The target is a YbjN domain-containing protein from Spirulina.

Target sequence: MTLFDLVVETLKTDDWSFNIVEPGETIAFGITLDSGQFRCYFCVDDENDCIQLVTVMPAAAPAEKFAPLCEFICRANYGLPLGGLAIDLTDGEMQYKTSISLHDVPANMNMIRNLMYPNFTMVDLYFPALMKIVYGDVDPETMMAIIDQQLEDEDDEDEDDDFLNDHFSPHDLN

Starting minibinder: VKTFKRSRRFRKIMIFLLRAFFSKGFGRKFKDIDEDDFKDLLSENVEEEDREVFLSLFRSLKARLQ

Computed backbone of the complex, before any changes:
Amino acid sequence: MTLFDLVVETLKTDDWSFNIVEPGETIAFGITLDSGQFRCYFCVDDENDCIQLVTVMPAAAPAEKFAPLCEFICRANYGLPLGGLAIDLTDGEMQYKTSISLHDVPANMNMIRNLMYPNFTMVDLYFPALMKIVYGDVDPETMMAIIDQQLEDEDDEDEDDDFLNDHFSPHDLN
Amino acid sequence: VKTFKRSRRFRKIMIFLLRAFFSKGFGRKFKDIDEDDFKDLLSENVEEEDREVFLSLFRSLKARLQ
Repeated sequence: MTLFDLVVETLKTDDWSFNIVEPGETIAFGITLDSGQFRCYFCVDDENDCIQLVTVMPAAAPAEKFAPLCEFICRANYGLPLGGLAIDLTDGEMQYKTSISLHDVPANMNMIRNLMYPNFTMVDLYFPALMKIVYGDVDPETMMAIIDQQLEDEDDEDEDDDFLNDHFSPHDLN
Repeated sequence: VKTFKRSRRFRKIMIFLLRAFFSKGFGRKFKDIDEDDFKDLLSENVEEEDREVFLSLFRSLKARLQ
């Protein structure tokens, strides 16, 4: 089974509608997230054992916003264990990308889902922020601080204020 | 066009994993969490159908700490 076939089988198993754009290489599909509707592309390189998922933001940045967006993207990407934001400075197209290189590791459907689920989660986090920079004139350092504050405020609004800390708090030393 | 919707707790756990490396030298809380603790979190907060995706991601991130 090729990596391309594995991507196709994962999408079929999980009930996604998709189009094969380039046989053996590229698959396209659409997705509705909380923040909007997006076009997605799987790019498969079976020769080099790698897969990339790209989610395209439905708004392009005007050239006067390239500098603040590049700064925000650098700040947001720093420390991410997988994936990241990108901007094409020729036309302002912005994307979130996740990728995996398998290096002779047996592939399975959960590896494909782990290209998808983190990608979609982070798009919902970052796309509203990108729009505030583009249309709302929020500077990139302030926008990063707003995101961090929003994540802290959401913890306070949870049914369990510290459920992550309750599960992951340091244990008592025996 | 398919809708991807997940619970607030799904999103918080995913972001926790994806922010595990925000601090230079790796996140201390993530480094100290073993797989059994993470499985307990998943059993209480994540629908059964999504648990293996999270566990696979957790294991992949743990392998990078080795």

Every structure and binding outcome here is predicted by computation, and none is measured.

Problem: What do p.Lys2Asn in the binder's strand, p.Phe38Asp in helix 3 and p.Leu57Asp in helix 4 do together?

Solution: Predicted binding is greatly reduced, and the starting sequence remains the working design. Binder Lys2 originally rests on target Trp16 and hydrogen-bonds to the target backbone at Asp14 and Thr32, while binder Phe38 and Leu57 only graze the target. The variant cannot be placed reliably. Charging two hydrophobic positions may disturb the fold, but no single substitution can be blamed.

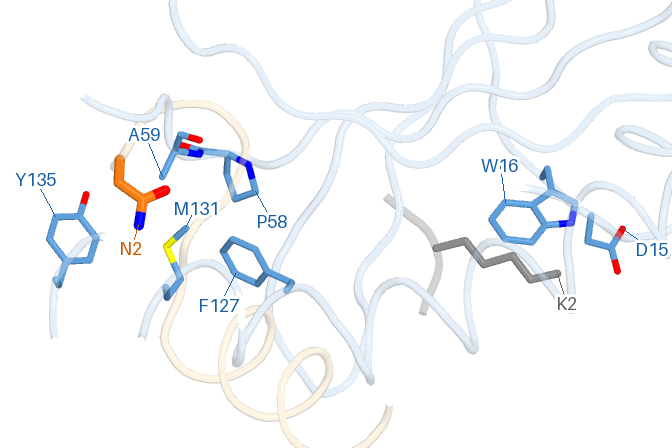
p.Lys2Asn overlaid on the earlier pose, with the old side chain gray, the new one orange and target residues, including Asp15 and Trp16, blue. In every panel, a dashed line is a polar contact in that particular model; only those that persist from model to model count as bonds in the text.

Problem: How does p.Val53Leu in helix 4 fare?

Solution: It reduces predicted binding and is set aside. Leucine keeps valine's packing against target Arg113 and Tyr117 and its backbone hydrogen bond to Asn114, and adds packing on Asn114. Elsewhere, binder Arg8 loses its salt bridge to target Asp158, so the extra bulk may shift how the binder sits.

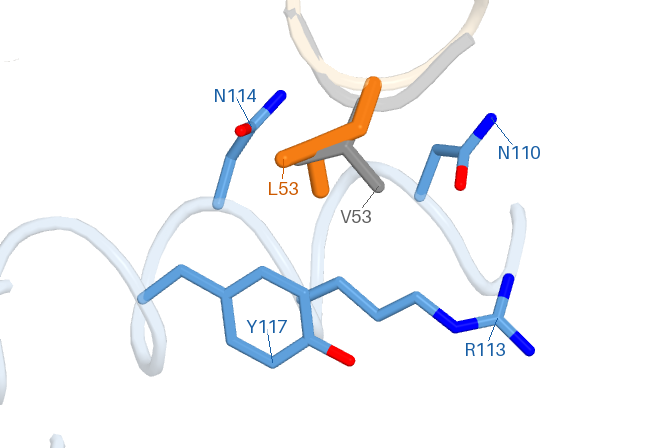
p.Val53Leu beside target Asn110, Arg113, Asn114 and Tyr117.

Problem: What follows from p.Leu61Ala, further along helix 4?

Solution: Predicted binding is sharply reduced, so Leu61 stays. Leucine lies against target Pro81, which the short alanine no longer holds. Some contacts form elsewhere, but those with target Tyr117, Asp155 and Thr121 from binder Arg6, Lys12 and Ile15 disappear, suggesting that this leucine helps seat the whole binder.

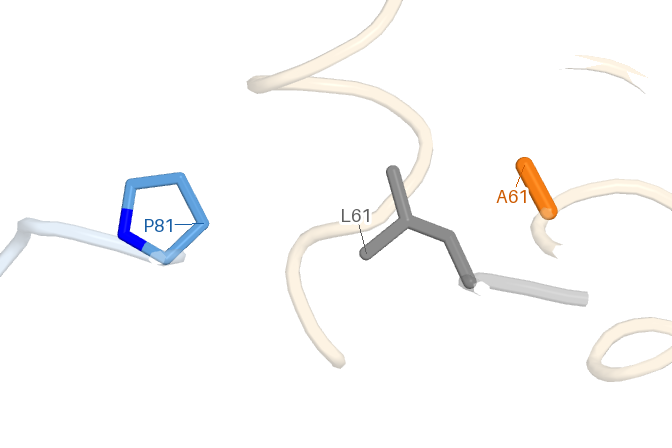
p.Leu61Ala beside target Pro81.

Problem: What about p.Arg64Val, near the end of that helix?

Solution: Predicted binding is reduced, and the working design stands. Arginine both leans on target Pro81 and hydrogen-bonds to its backbone. Valine, short and without a side-chain donor, does neither, and a new salt bridge from binder Arg9 to target Asp161 apparently fails to compensate.

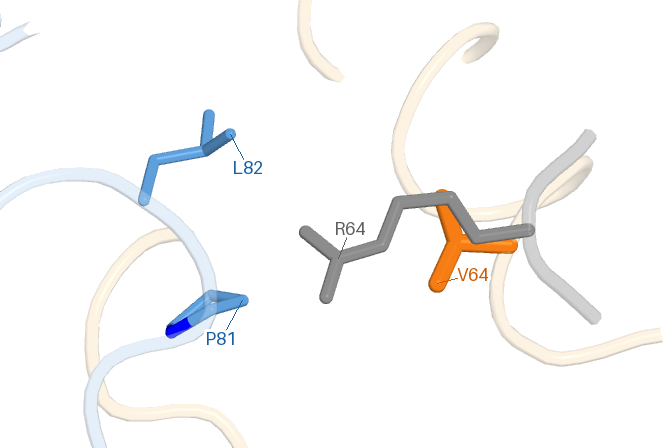
p.Arg64Val with target Pro81 and Leu82.

Problem: How does the design respond to p.Ile33Gln, in the loop between helices 2 and 3?

Solution: Its predicted binding is much reduced, and Ile33 is retained. Isoleucine meets the ring of target Phe168, whereas glutamine finds no lasting contact, probably because an amide suits that nonpolar surface poorly. Binder Arg6, Arg8 and Val53 also lose polar contacts.

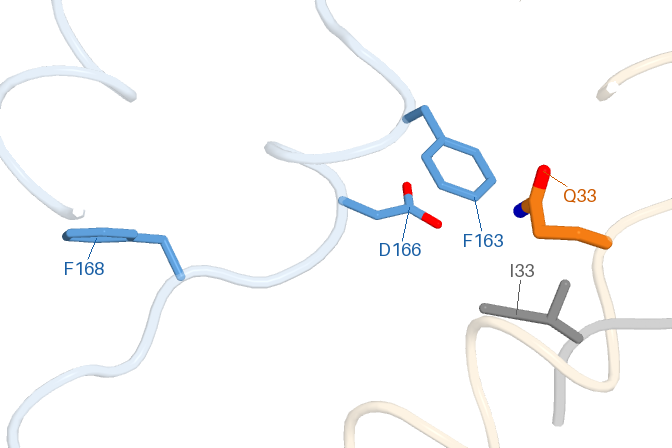
p.Ile33Gln near target Phe163, Asp166 and Phe168.

Problem: What does p.Arg19Leu do in helix 1?

Solution: It greatly reduces predicted binding and is dropped. Arginine pairs with target Asp148 while lying against target Leu151. The variant has no dependable modelled placement, so its contacts are unknown, but losing the charge pair is a plausible cause.

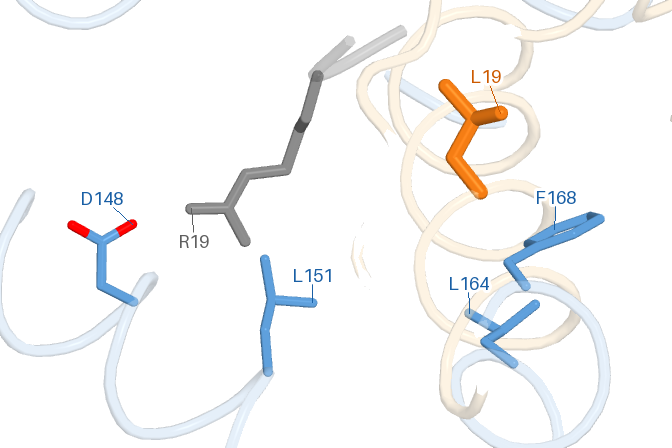
p.Arg19Leu overlaid on the earlier pose, near target Asp148 and Leu151.

Problem: What happens with p.Phe22Arg, in the loop after helix 1?

Solution: Predicted binding is improved, and this becomes the working design. Phenylalanine sits against target Gly79; arginine instead hydrogen-bonds to the backbone of target Arg75 and packs against target Met144. A long side chain with a polar tip seems useful here because it can do both jobs.

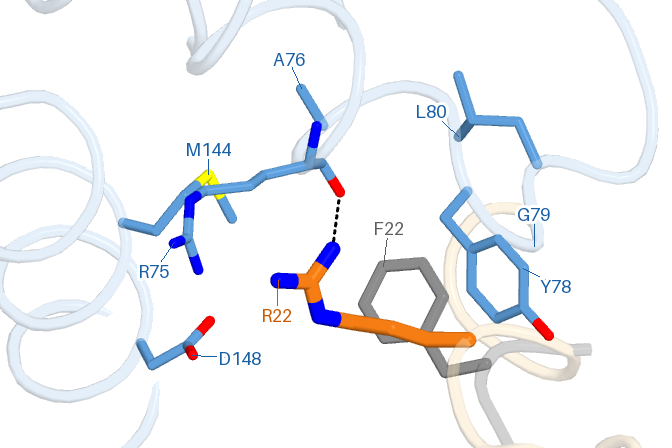
p.Phe22Arg among target Arg75, Gly79, Met144 and Asp148.

Problem: What comes of combining p.Phe4Trp in the strand, p.Glu44Asn in helix 3 and p.Val53Arg in helix 4?

Solution: Predicted binding is strongly reduced, and none is kept. Tryptophan preserves phenylalanine's contacts with target Ile31, Leu33, Tyr117 and Phe120 and adds Trp16. Binder position 44 loses only a faint touch on target His167. Binder Arg53 gains a hydrogen bond to target Asn110 but brings its positive charge near target Arg113. That repulsion is a likely contributor, though it is not tested alone.

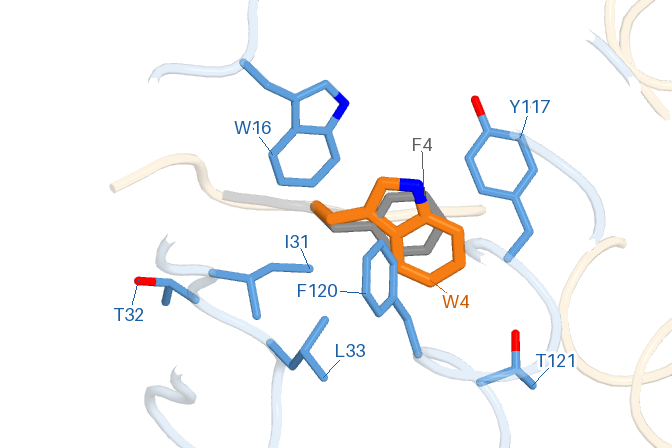
p.Phe4Trp among target Trp16, Ile31, Leu33, Tyr117 and Phe120.

Problem: How do p.Ser23Ile in a loop and p.Glu52Asp in helix 4 fare together?

Solution: The pair reduces predicted binding and is left behind. Binder position 23 has no stable target contact either way, and both acids at position 52 merely brush target Asn110. The contacts do not explain this result.

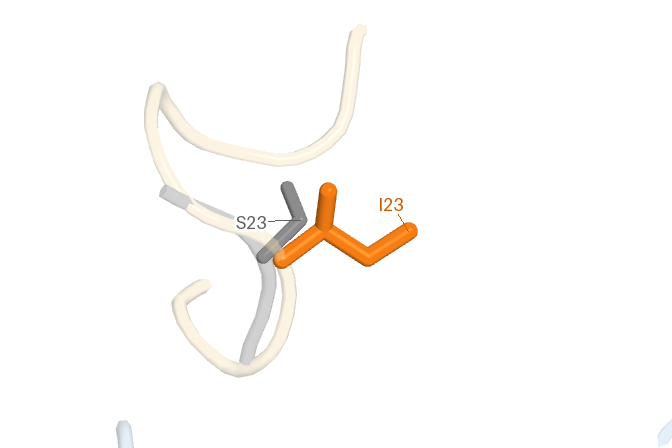
p.Ser23Ile, with no target residue close enough to draw.

Problem: What is the effect of p.Lys2Arg in the strand with p.Leu18Thr in helix 1?

Solution: Predicted binding is greatly reduced, so neither carries forward. Arginine reproduces the contacts of binder Lys2. Binder Leu18 nestles among target Leu82, Pro118 and Met122, and the smaller, more polar threonine loses Pro118. Poorer filling of this hydrophobic patch may outweigh the contacts gained by helix 4, although the substitutions are not separated.

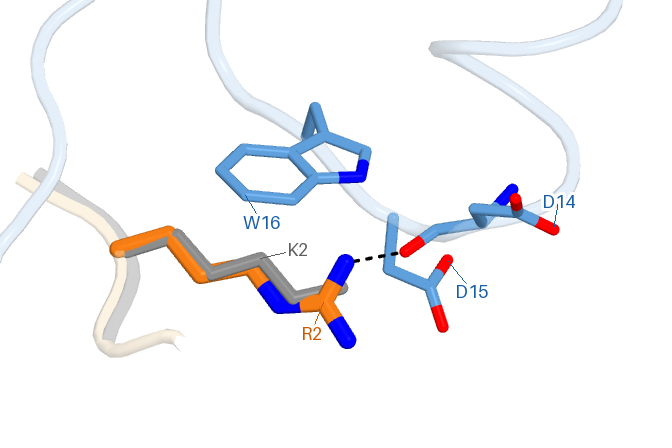
p.Lys2Arg beside target Asp14, Asp15 and Trp16.

Problem: Where do p.Thr3Ser in the strand, p.Arg19Met in helix 1 and p.Asp50Trp in helix 4 lead?

Solution: Predicted binding is heavily reduced, and all three are discarded. Binder position 3 still just grazes target Thr32. Methionine keeps arginine's packing on target Leu151 but cannot pair with Asp148, again suggesting that charge matters there. Tryptophan settles on target Tyr117, which aspartate hardly touches, and may displace binder Phe10 and Val53, since both lose that ring. Either change could contribute.

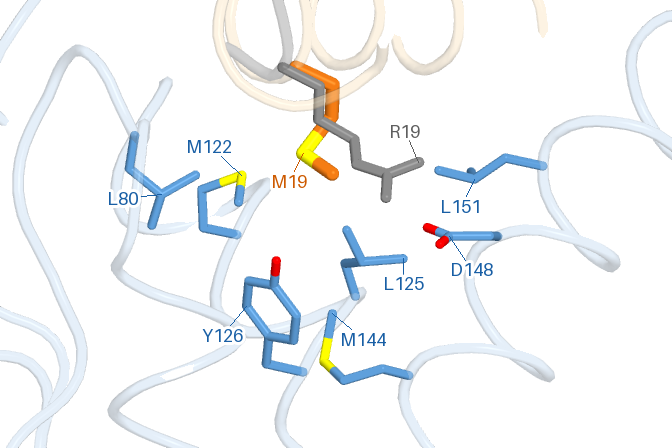
p.Arg19Met near target Met144, Asp148 and Leu151.

Problem: What about p.Lys24Pro in helix 2 with p.Val53Ala and p.Arg59Gln in helix 4?

Solution: Predicted binding is improved, and all three enter the working design. Proline gives up lysine's contact with target Tyr78, while binder position 59 has no steady partner before or after. Alanine trades packing on target Arg113 for Asn110, keeping its contacts with Tyr117 and Asn114. Binder Asp50 and Glu52 now hydrogen-bond to target Tyr117 and Asn110, respectively. A small residue at 53 may let the helix settle closer, which fits the leucine and arginine designs, but the credit belongs to the set.

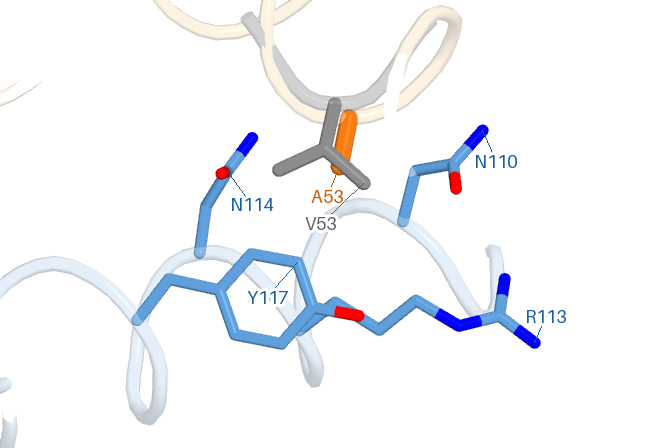
p.Val53Ala beside target Asn110, Arg113, Asn114 and Tyr117.

Problem: How does p.Ile15Leu in helix 1 compare?

Solution: Predicted binding is essentially unchanged, and the working design keeps isoleucine. Leucine holds on to target Thr121 but loses Leu151, while binder Arg19 switches from target Asp148 to Asp155. The two arrangements appear roughly equivalent.

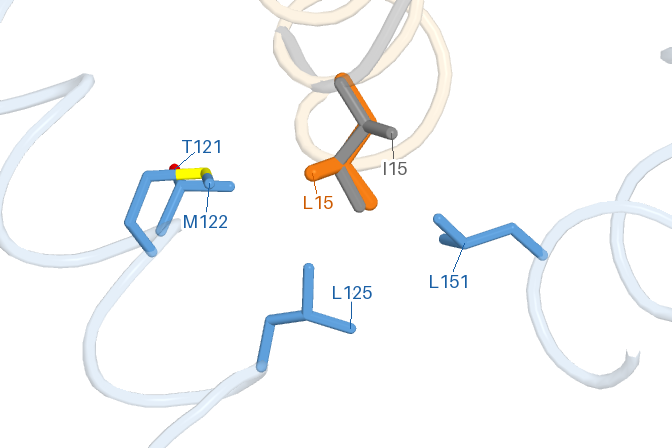
p.Ile15Leu among target Thr121, Met122, Leu125 and Leu151.

Problem: What does p.Leu57His do in helix 4?

Solution: It reduces predicted binding severely and is not adopted. Leucine only skims target Leu82, Asn114 and Pro118, yet with histidine no trustworthy complex emerges. The design containing p.Leu57Asp behaves likewise, so a nonpolar residue here may support the binder's fold or its fit.

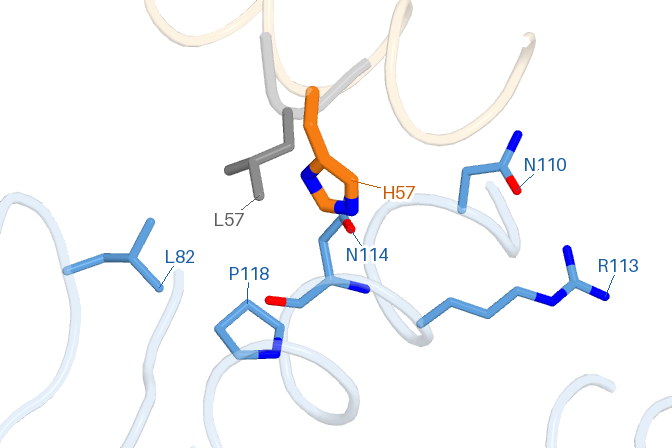
p.Leu57His overlaid on the earlier pose, near target Leu82, Asn114 and Pro118.

Problem: What results from p.Ile15His in helix 1 with p.Glu52Asp in helix 4?

Solution: Together they improve predicted binding, and both join the working design. Histidine retains isoleucine's packing on target Thr121 and Leu151 and adds a hydrogen bond to Glu154. The shorter aspartate loses glutamate's hydrogen bond to target Asn110. Elsewhere, binder Arg8 gains a salt bridge with target Glu157, binder Arg19 moves from target Asp148 to Asp155, and some packing on target Phe163 goes. Histidine plausibly suits this border between nonpolar and acidic surface, though it is never tried alone.

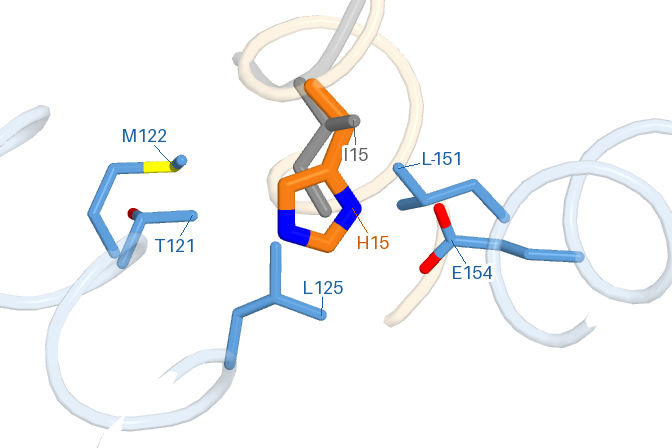
p.Ile15His among target Thr121, Leu151 and Glu154.

Problem: How do p.Arg8Ile in helix 1 and p.Phe38Val in helix 3 fare?

Solution: Predicted binding is reduced, so the working design stands. Isoleucine forfeits arginine's salt bridges to target Glu157 and Asp158, while valine gains packing on target Phe168 where phenylalanine has no steady contact. The lost charge pairing may outweigh that gain, but the effects are not isolated.

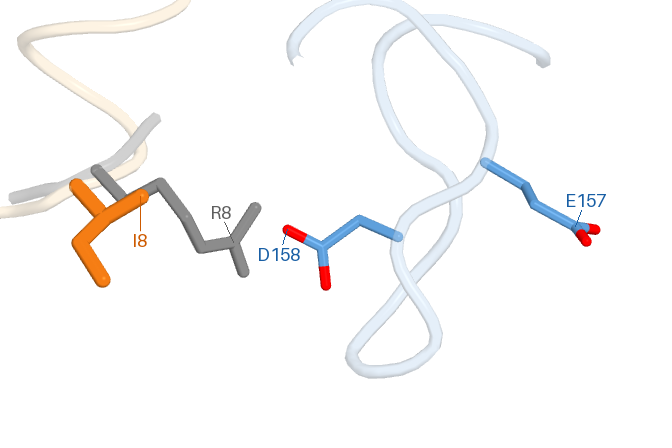
p.Arg8Ile beside target Glu157 and Asp158.

Problem: What happens with p.Arg64Leu in helix 4?

Solution: Predicted binding is reduced, and Arg64 stays. Like valine, leucine loses both the packing and the backbone hydrogen bond at target Pro81, although binder Ile33 and Leu57 gain contacts. Hydrophobic bulk seems no substitute for arginine's reach and donor groups.

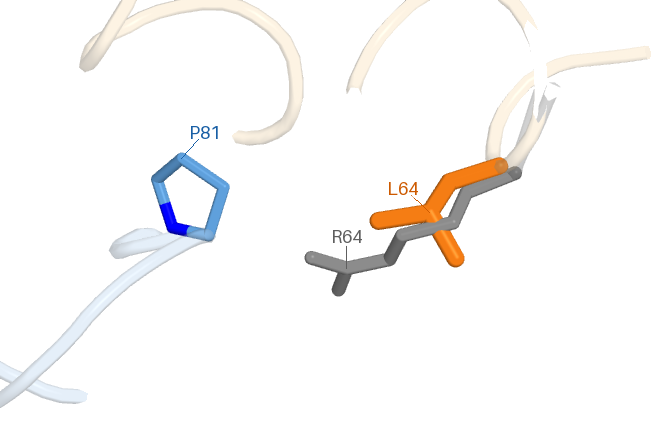
p.Arg64Leu beside target Pro81.

The best design overall carries p.Ile15His, p.Phe22Arg, p.Lys24Pro, p.Glu52Asp, p.Val53Ala and p.Arg59Gln. Its predicted binding is greatly improved over the start, and its interface is modelled with confidence.

Final sequence: VKTFKRSRRFRKIMHFLLRAFRSPGFGRKFKDIDEDDFKDLLSENVEEEDRDAFLSLFQSLKARLQ

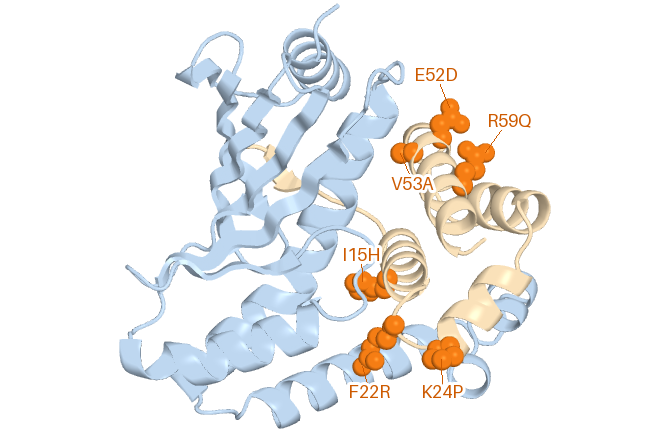
The final complex, with the target pale blue, the binder pale orange and side chains that differ from the start as orange spheres.

What, then, does this target want? The predictions favor a hydrophobic centre with polar contacts around it. The binder's strand pairs with the backbone of target Thr32 and sets binder Phe4 among nonpolar and aromatic side chains. Binder Phe10, Met14 and Leu18 cover the target helix from Tyr117 to Met122, binder Ile33 meets target Phe168, and binder Leu61 meets target Pro81.

Facing the target's acidic stretch from Asp148 to Asp161, the predictions favor positive residues, notably binder Arg8, Arg19 and Arg22, the last pairing with target Asp148 in the final model. They also favor side chains that both pack and hydrogen-bond, such as binder Arg64 and probably His15, and apparently a small residue at binder position 53.

They disfavor bulk or positive charge at binder position 53, shortening at 61, a polar replacement at 33, and nonpolar replacements at 19 or 64. Leu57 seems best left nonpolar despite its faint contacts, and the combined designs suggest keeping leucine at 18 and the charge at 8.